Minibinder variants against a Rhodobacterales peptidoglycan-binding domain-containing protein

A leucine set among the arginines and glutamines of one helix marks this site on the target, a peptidoglycan-binding domain-containing protein from Rhodobacterales. The site also takes in a strand edge bearing isoleucines, with a proline just before it. All structures and binding changes described here come from computational prediction, and none is measured experimentally.

Target sequence: MPPQIRHLAGLLRRPLLRSSVILLTFAALSACTPASAPDTGADAHSRPAAPPGAAPDSCWDRHVSPAIIETVTVQVLAEPEQRDAEGKLIRPAVFRTETRQDIVRPRTESWLQITCPVDMTPDFIASLQRALAVRGHYKGSVTGKLDRPTRQAILRYQQRHGLESHILSLDSARRLGLIAIPKS

Starting binder, 93 residues: MEKEIKKLFKELEKAREKLLDWVFDNKPFPKKEMKEIAEKIKELIDELLKYGKKVDKDRLEFILDEVYNFLKNNGAEKPFEKFYKKVKKILKQ

The binder's first and third helices meet the region around target Arg148 to Glu164, while binder residues 29 and 31 form backbone hydrogen bonds along target Ala67 and Ile69. Each step makes replacements in the reference, the best binder so far, and is compared with it.

Step 1 makes Phe24→Ile, and the variant is predicted to bind far more tightly. From the first helix, phenylalanine lies against target Arg148, Arg151, Gln152 and His166. Isoleucine gives up Arg151 and reaches target Leu155, suggesting that a compact aliphatic group fits this hydrophobic spot better than a ring. Nearby, binder Leu20 meets target Arg156, and binder Asp25 gains a salt bridge to target Arg148 as binder Glu17 loses its own. This variant becomes the reference.

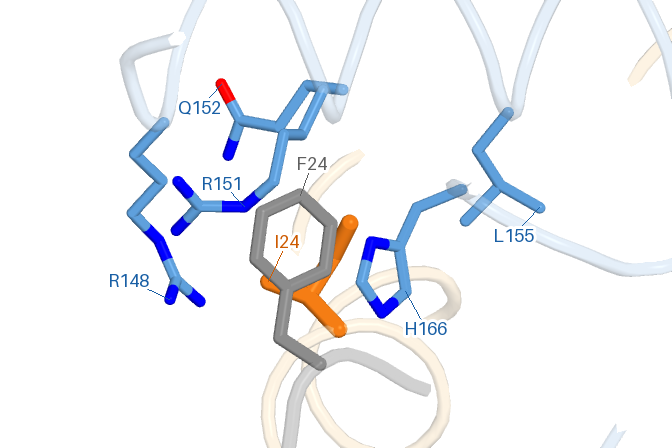
Phe24→Ile beside target Arg148, Leu155 and His166, with the old side chain gray, the new one orange and target residues blue. Only one of the repeated predictions is pictured each time, with dashes for its possible hydrogen bonds; some don't hold up in repeat predictions, and the text doesn't count them.

Step 2, Asn74→Tyr, ranks far worse and is dropped. The asparagine, on the third helix, hydrogen-bonds to target Arg105 and Glu164. Tyrosine touches both and extends to target Pro66 and Ile68, but makes neither hydrogen bond. The added surface apparently cannot make up for leaving these charged groups without their polar partner.

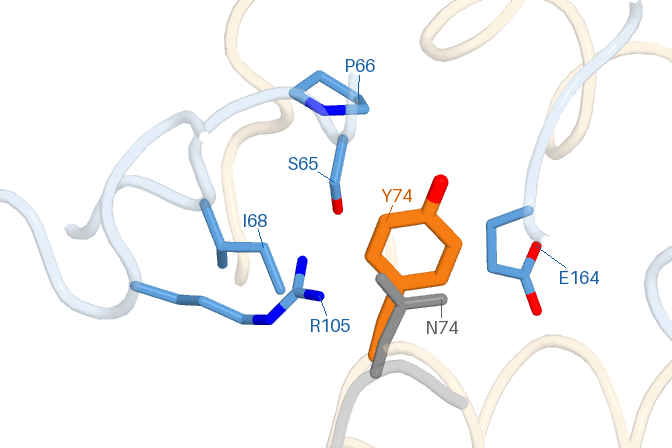
Asn74→Tyr with target Pro66, Ile68, Arg105 and Glu164.

In step 3, Trp22→Met greatly reduces predicted binding. The tryptophan, on the first helix, rests against target Pro66, whereas the methionine variant cannot be placed reliably on the target. Aromatic rings often pair well with proline, and a flexible chain may be a poor substitute. Trp22 stays.

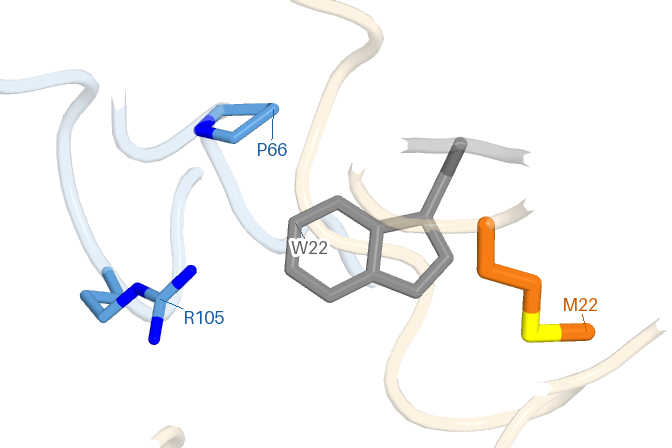
Trp22→Met laid onto the earlier design's pose, near target Pro66 and Arg105.

Step 4 introduces Asn73→Asp, which is computed to be unfavorable. On the third helix, asparagine hydrogen-bonds to the target's Gln159 backbone and to its Glu164, and touches its Gly162. Aspartate loses these contacts and puts a negative charge beside Glu164. The shapes are nearly identical, so repulsion and the missing hydrogen-bond donor are the likely causes. The reference keeps Asn73.

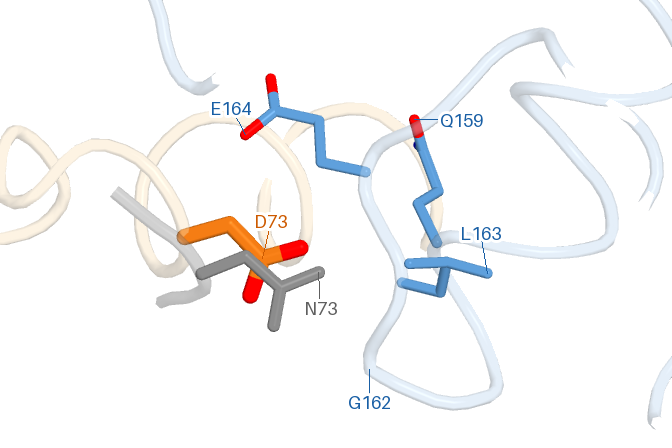
Asn73→Asp alongside target Gln159, Gly162 and Glu164.

With Phe62→Ile in step 5, predicted binding is essentially unchanged. The ring, also on the third helix, covers target Gly136 and His137, while isoleucine finds no lasting contact. That patch seems to contribute little, and the reference stands.

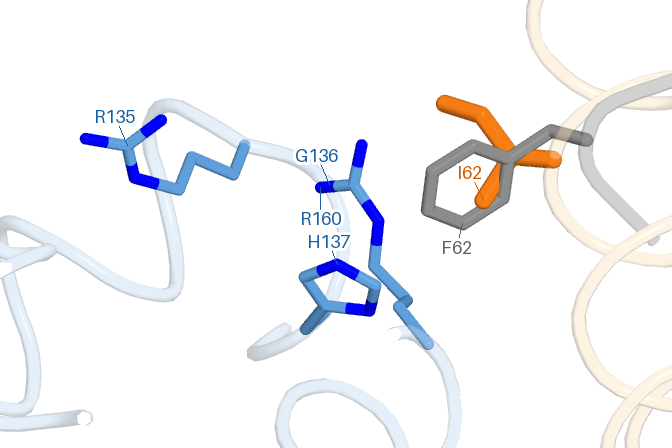
Phe62→Ile near target Arg135, Gly136, His137 and Arg160.

Step 6 pairs Ile24→Tyr with Asp65→Gln and ranks far worse. In the reference, Ile24 sits among target Arg148, Gln152, Leu155 and His166, and Asp65 on the third helix only grazes target Arg160. The variant has no dependable modelled arrangement. A poorly fitting ring at position 24 would agree with step 1, but the effects of the replacements cannot be separated. Neither is kept.

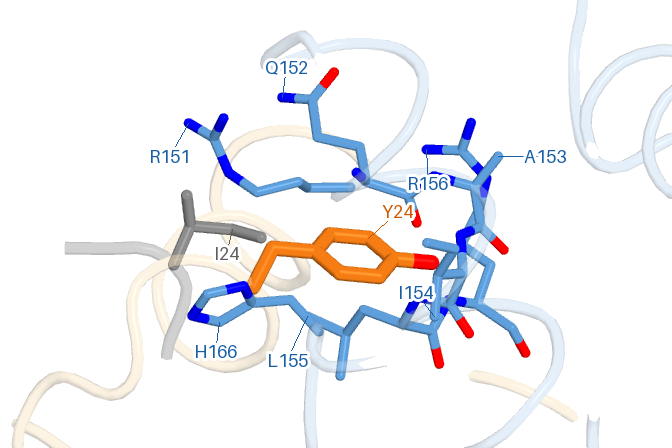
Ile24→Tyr superimposed on the earlier design's pose, among target Gln152, Leu155 and His166.

Step 7 combines Glu17→Asn and Phe29→Ile, and predicted binding is greatly improved. On the first helix, Glu17 forms a salt bridge with target Arg156, whereas asparagine only brushes that residue and target Gln152. In the binder's loop, Phe29 of the reference holds target Ala67 and Ile69 through backbone hydrogen bonds alone. Isoleucine preserves them and adds side-chain contact with target Pro66 and Ile68. Better hydrophobic packing at the strand edge is a plausible explanation, though either replacement could contribute. Both enter the reference.

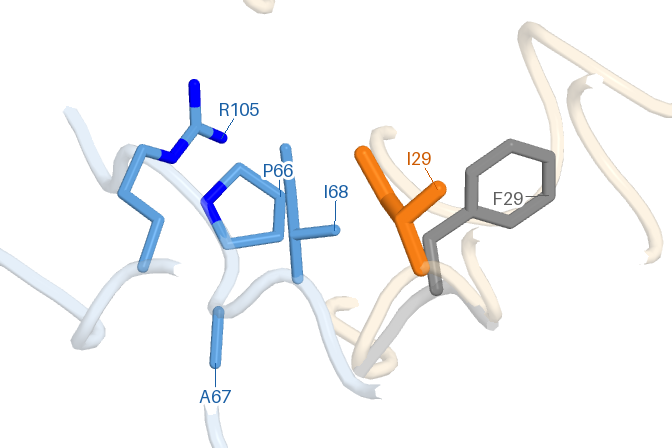
Phe29→Ile with target Pro66, Ala67, Ile68 and Arg105.

Step 8 makes Asp21→Thr and Ile29→Tyr, giving a variant predicted to bind far more weakly. It removes both the first-helix carboxylate that pairs with target Arg148 and the aliphatic group lying against target Pro66 and Ile68. The resulting complex is too uncertain to show new contacts, and either loss could matter. Both replacements are discarded.

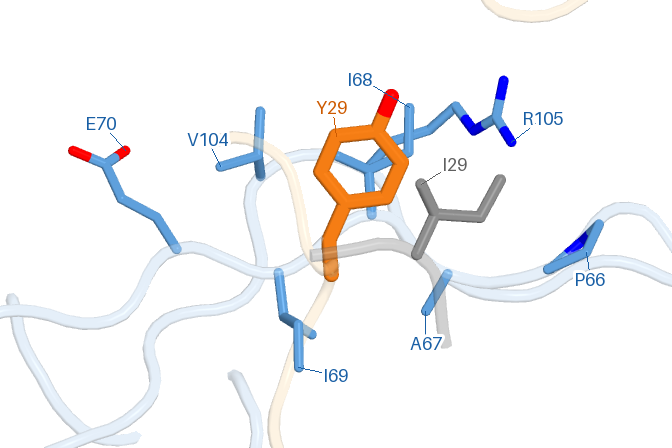
Ile29→Tyr laid onto the earlier design's pose, beside target Pro66, Ile68, Ile69 and Arg105.

Asn74→Gln, in step 9, ranks about level with the reference. Asparagine hydrogen-bonds to target Arg105, and glutamine does too, adding a hydrogen bond that involves the backbone. Set beside the tyrosine result, this suggests that an amide matters more here than its exact reach. Asn74 is retained.

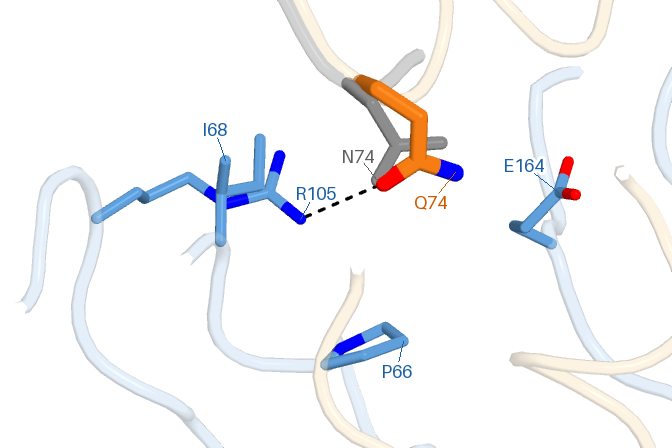
Asn74→Gln near target Pro66, Ile68, Arg105 and Glu164.

Step 10, Trp22→Val, reduces predicted binding and is not carried forward. Tryptophan now makes only glancing contact with target Pro66, and valine has no persistent target partner. So small a contact change does not explain the result well. The large ring may instead help maintain the binder's own shape near its loop.

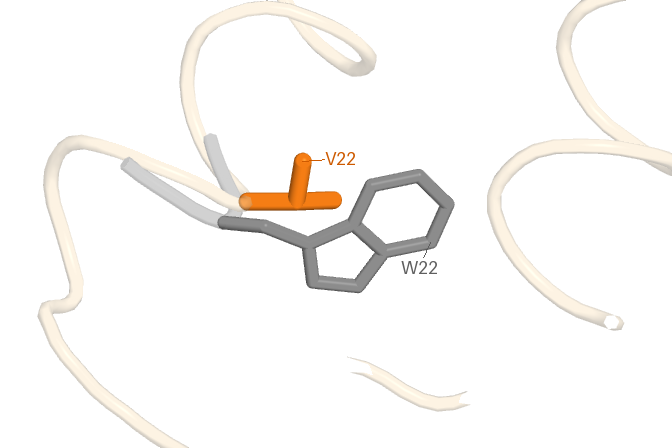
Trp22→Val, with no target residue close enough to be drawn.

In step 11, Ile29→Gln ranks worse. Glutamine keeps the backbone bonds to target Ala67 and Ile69, still touches target Ile68 and gains a hydrogen bond to target Arg105. However, it loses target Pro66, and binder Lys31 comes away from Ile68. A polar tip seems a poor trade for nonpolar cover on this patch, and Ile29 remains.

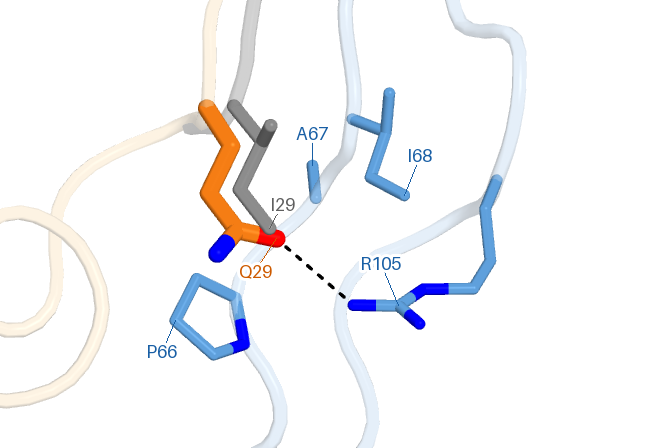
Ile29→Gln beside target Pro66, Ala67, Ile68 and Arg105.

Step 12 joins Asp21→Val with Asn74→Asp, a pair computed to be strongly unfavorable. The reference residues supply a salt bridge to target Arg148 and a hydrogen bond to target Arg105, respectively, and no trustworthy placement emerges for the variant. Valine cannot form the salt bridge, and aspartate may be repelled by target Glu164, but neither effect is isolated. The reference is unaltered.

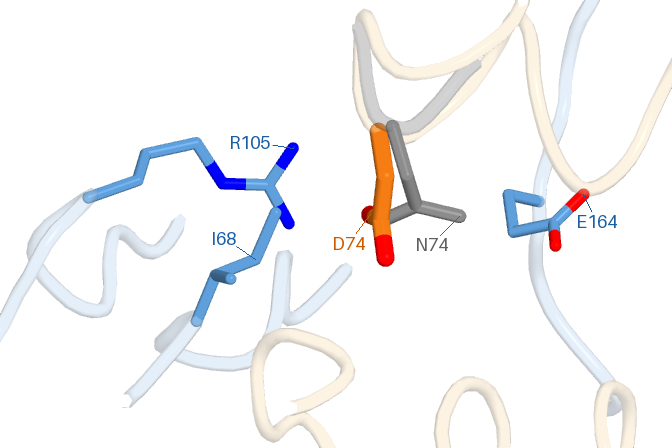
Asn74→Asp overlaid on the earlier design's pose, with target Ile68, Arg105 and Glu164.

Trp22→Tyr in step 13 leaves predicted binding about the same. Tyrosine, like tryptophan, only skims target Pro66. Since methionine and valine both fare worse, the position appears to prefer an aromatic ring, perhaps for structural support more than for direct contact. The reference continues with Trp22.

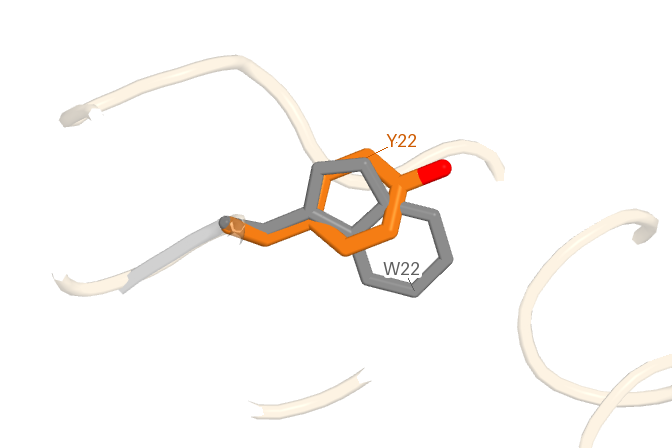
Trp22→Tyr with the old binder laid onto the new pose and no target residue near enough to draw.

Step 14 makes Ile29→Met, which is computed to be roughly neutral. Methionine reproduces isoleucine's contacts with target Pro66 and Ile68 and its backbone bonds to target Ala67 and Ile69. It is close to glutamine in size, which supports the idea that nonpolar character is what counts here. Ile29 is kept.

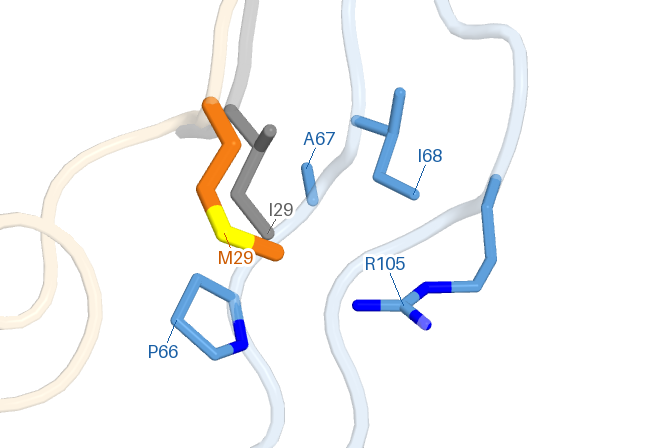
Ile29→Met alongside target Pro66, Ala67, Ile68 and Arg105.

After Ile24→His in step 15, the binder is predicted to bind far more weakly. Isoleucine nestles against target Gln152, Leu155 and His166, while histidine retains just a faint contact with His166. Binder Leu20 and Val23 also lose Leu155, so the polar ring appears to disrupt the whole hydrophobic cluster. Ile24 stays.

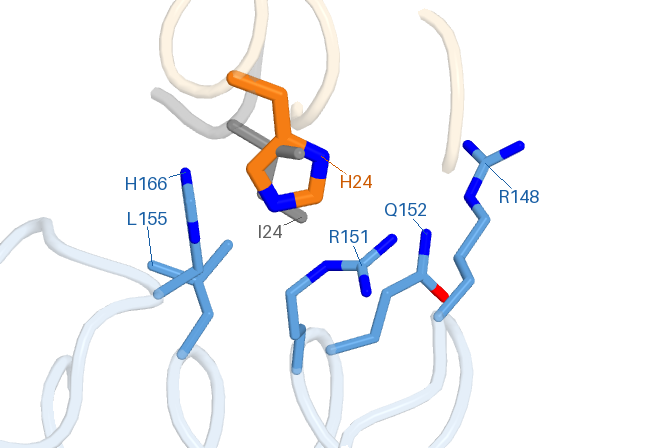
Ile24→His among target Arg148, Gln152, Leu155 and His166.

Step 16, Phe62→Ser, makes no appreciable difference to the ranking and is not adopted. The ring's contacts with target Gly136 and His137 disappear, and serine forms no stable ones of its own. As with isoleucine, the interface seems able to do without this side chain.

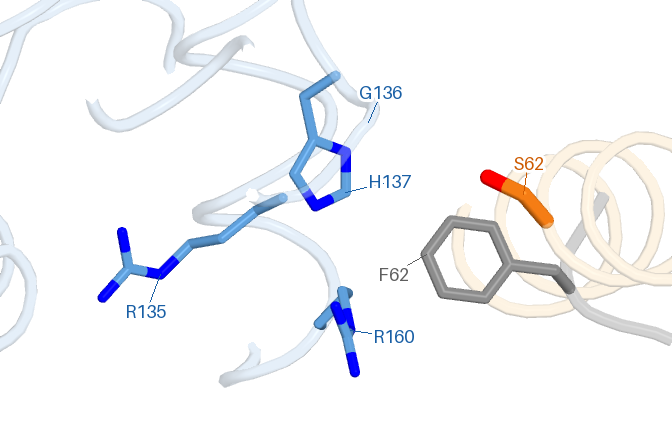
Phe62→Ser with target Arg135, Gly136, His137 and Arg160.

In step 17, Glu66→Asp improves predicted binding. The glutamate, on the third helix, forms a salt bridge with target Arg156. Aspartate still lies against Arg156 but pairs with target Arg160 and makes a backbone hydrogen bond with target Gln159. Binder Phe62 and Asn69 also gain contact with Arg160, and binder Asn73 bonds to the Gln159 backbone. The shorter acid may let this helix settle more snugly on the target. Asp66 joins the reference.

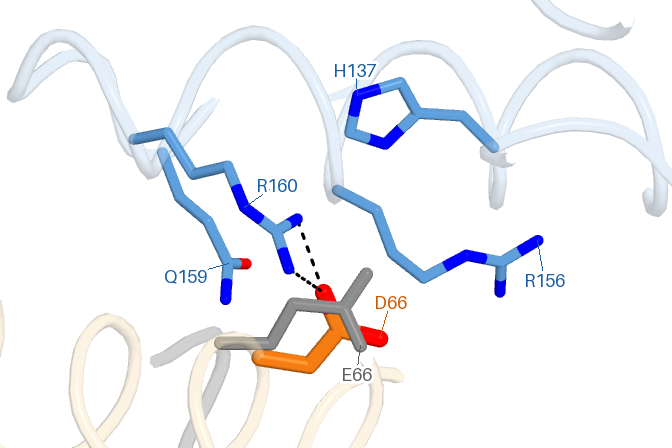
Glu66→Asp near target His137, Arg156, Gln159 and Arg160.

Step 18 introduces Ile24→Leu, and predicted binding holds about steady. Leucine keeps the contacts with target Gln152, Leu155 and His166 and adds target Arg148 and Arg151, including a backbone hydrogen bond with the latter. The wider reach brings no clear benefit, suggesting that either aliphatic side chain satisfies this spot. Ile24 is retained.

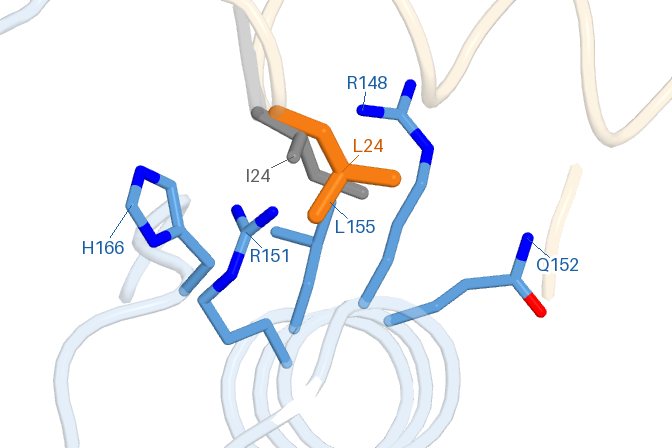
Ile24→Leu beside target Arg148, Arg151, Gln152, Leu155 and His166.

The best design overall is the reference from step 17. It carries Glu17→Asn, Phe24→Ile, Phe29→Ile and Glu66→Asp, ranks far better than the start, and has a confidently predicted interface.

Final binder sequence: MEKEIKKLFKELEKARNKLLDWVIDNKPIPKKEMKEIAEKIKELIDELLKYGKKVDKDRLEFILDDVYNFLKNNGAEKPFEKFYKKVKKILKQ

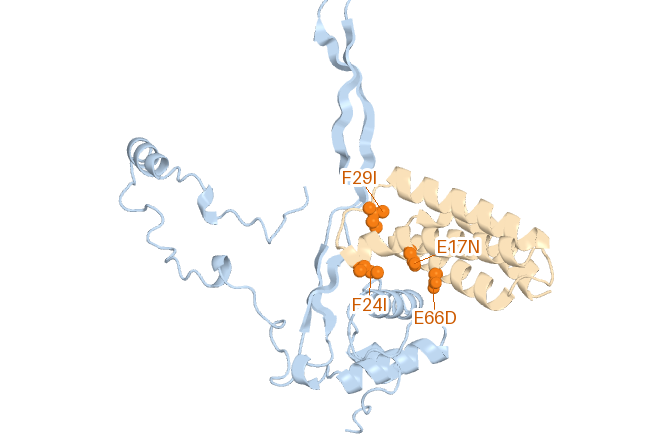
The whole final complex, with the target pale blue, the binder pale orange and side chains that differ from the start as orange spheres.

The predictions favor a binder with nonpolar anchors at positions 24 and 29. Position 24 does best with isoleucine or leucine, joining binder Leu20 and Val23 around target Leu155, and does much worse with phenylalanine or histidine. Position 29 suits isoleucine or methionine against target Pro66 and Ile68, with its backbone bonded to the strand edge, while polar glutamine ranks lower. Binder position 22 favors tryptophan or tyrosine over methionine or valine despite little target contact, whereas position 62 tolerates losing its ring.

Around these anchors, the predictions favor acids facing the target's helical arginines and amides near its Glu164. Aspartate outranks glutamate at binder position 66, where it pairs with target Arg160. Binder Asp21 and Asp25 pair with target Arg148, although neither is tested alone. Asparagine suits binder position 73, and asparagine or glutamine suits position 74 beside target Arg105. The choices to avoid there are a negative charge next to target Glu164 and a bulky ring that trades hydrogen bonds for surface contact.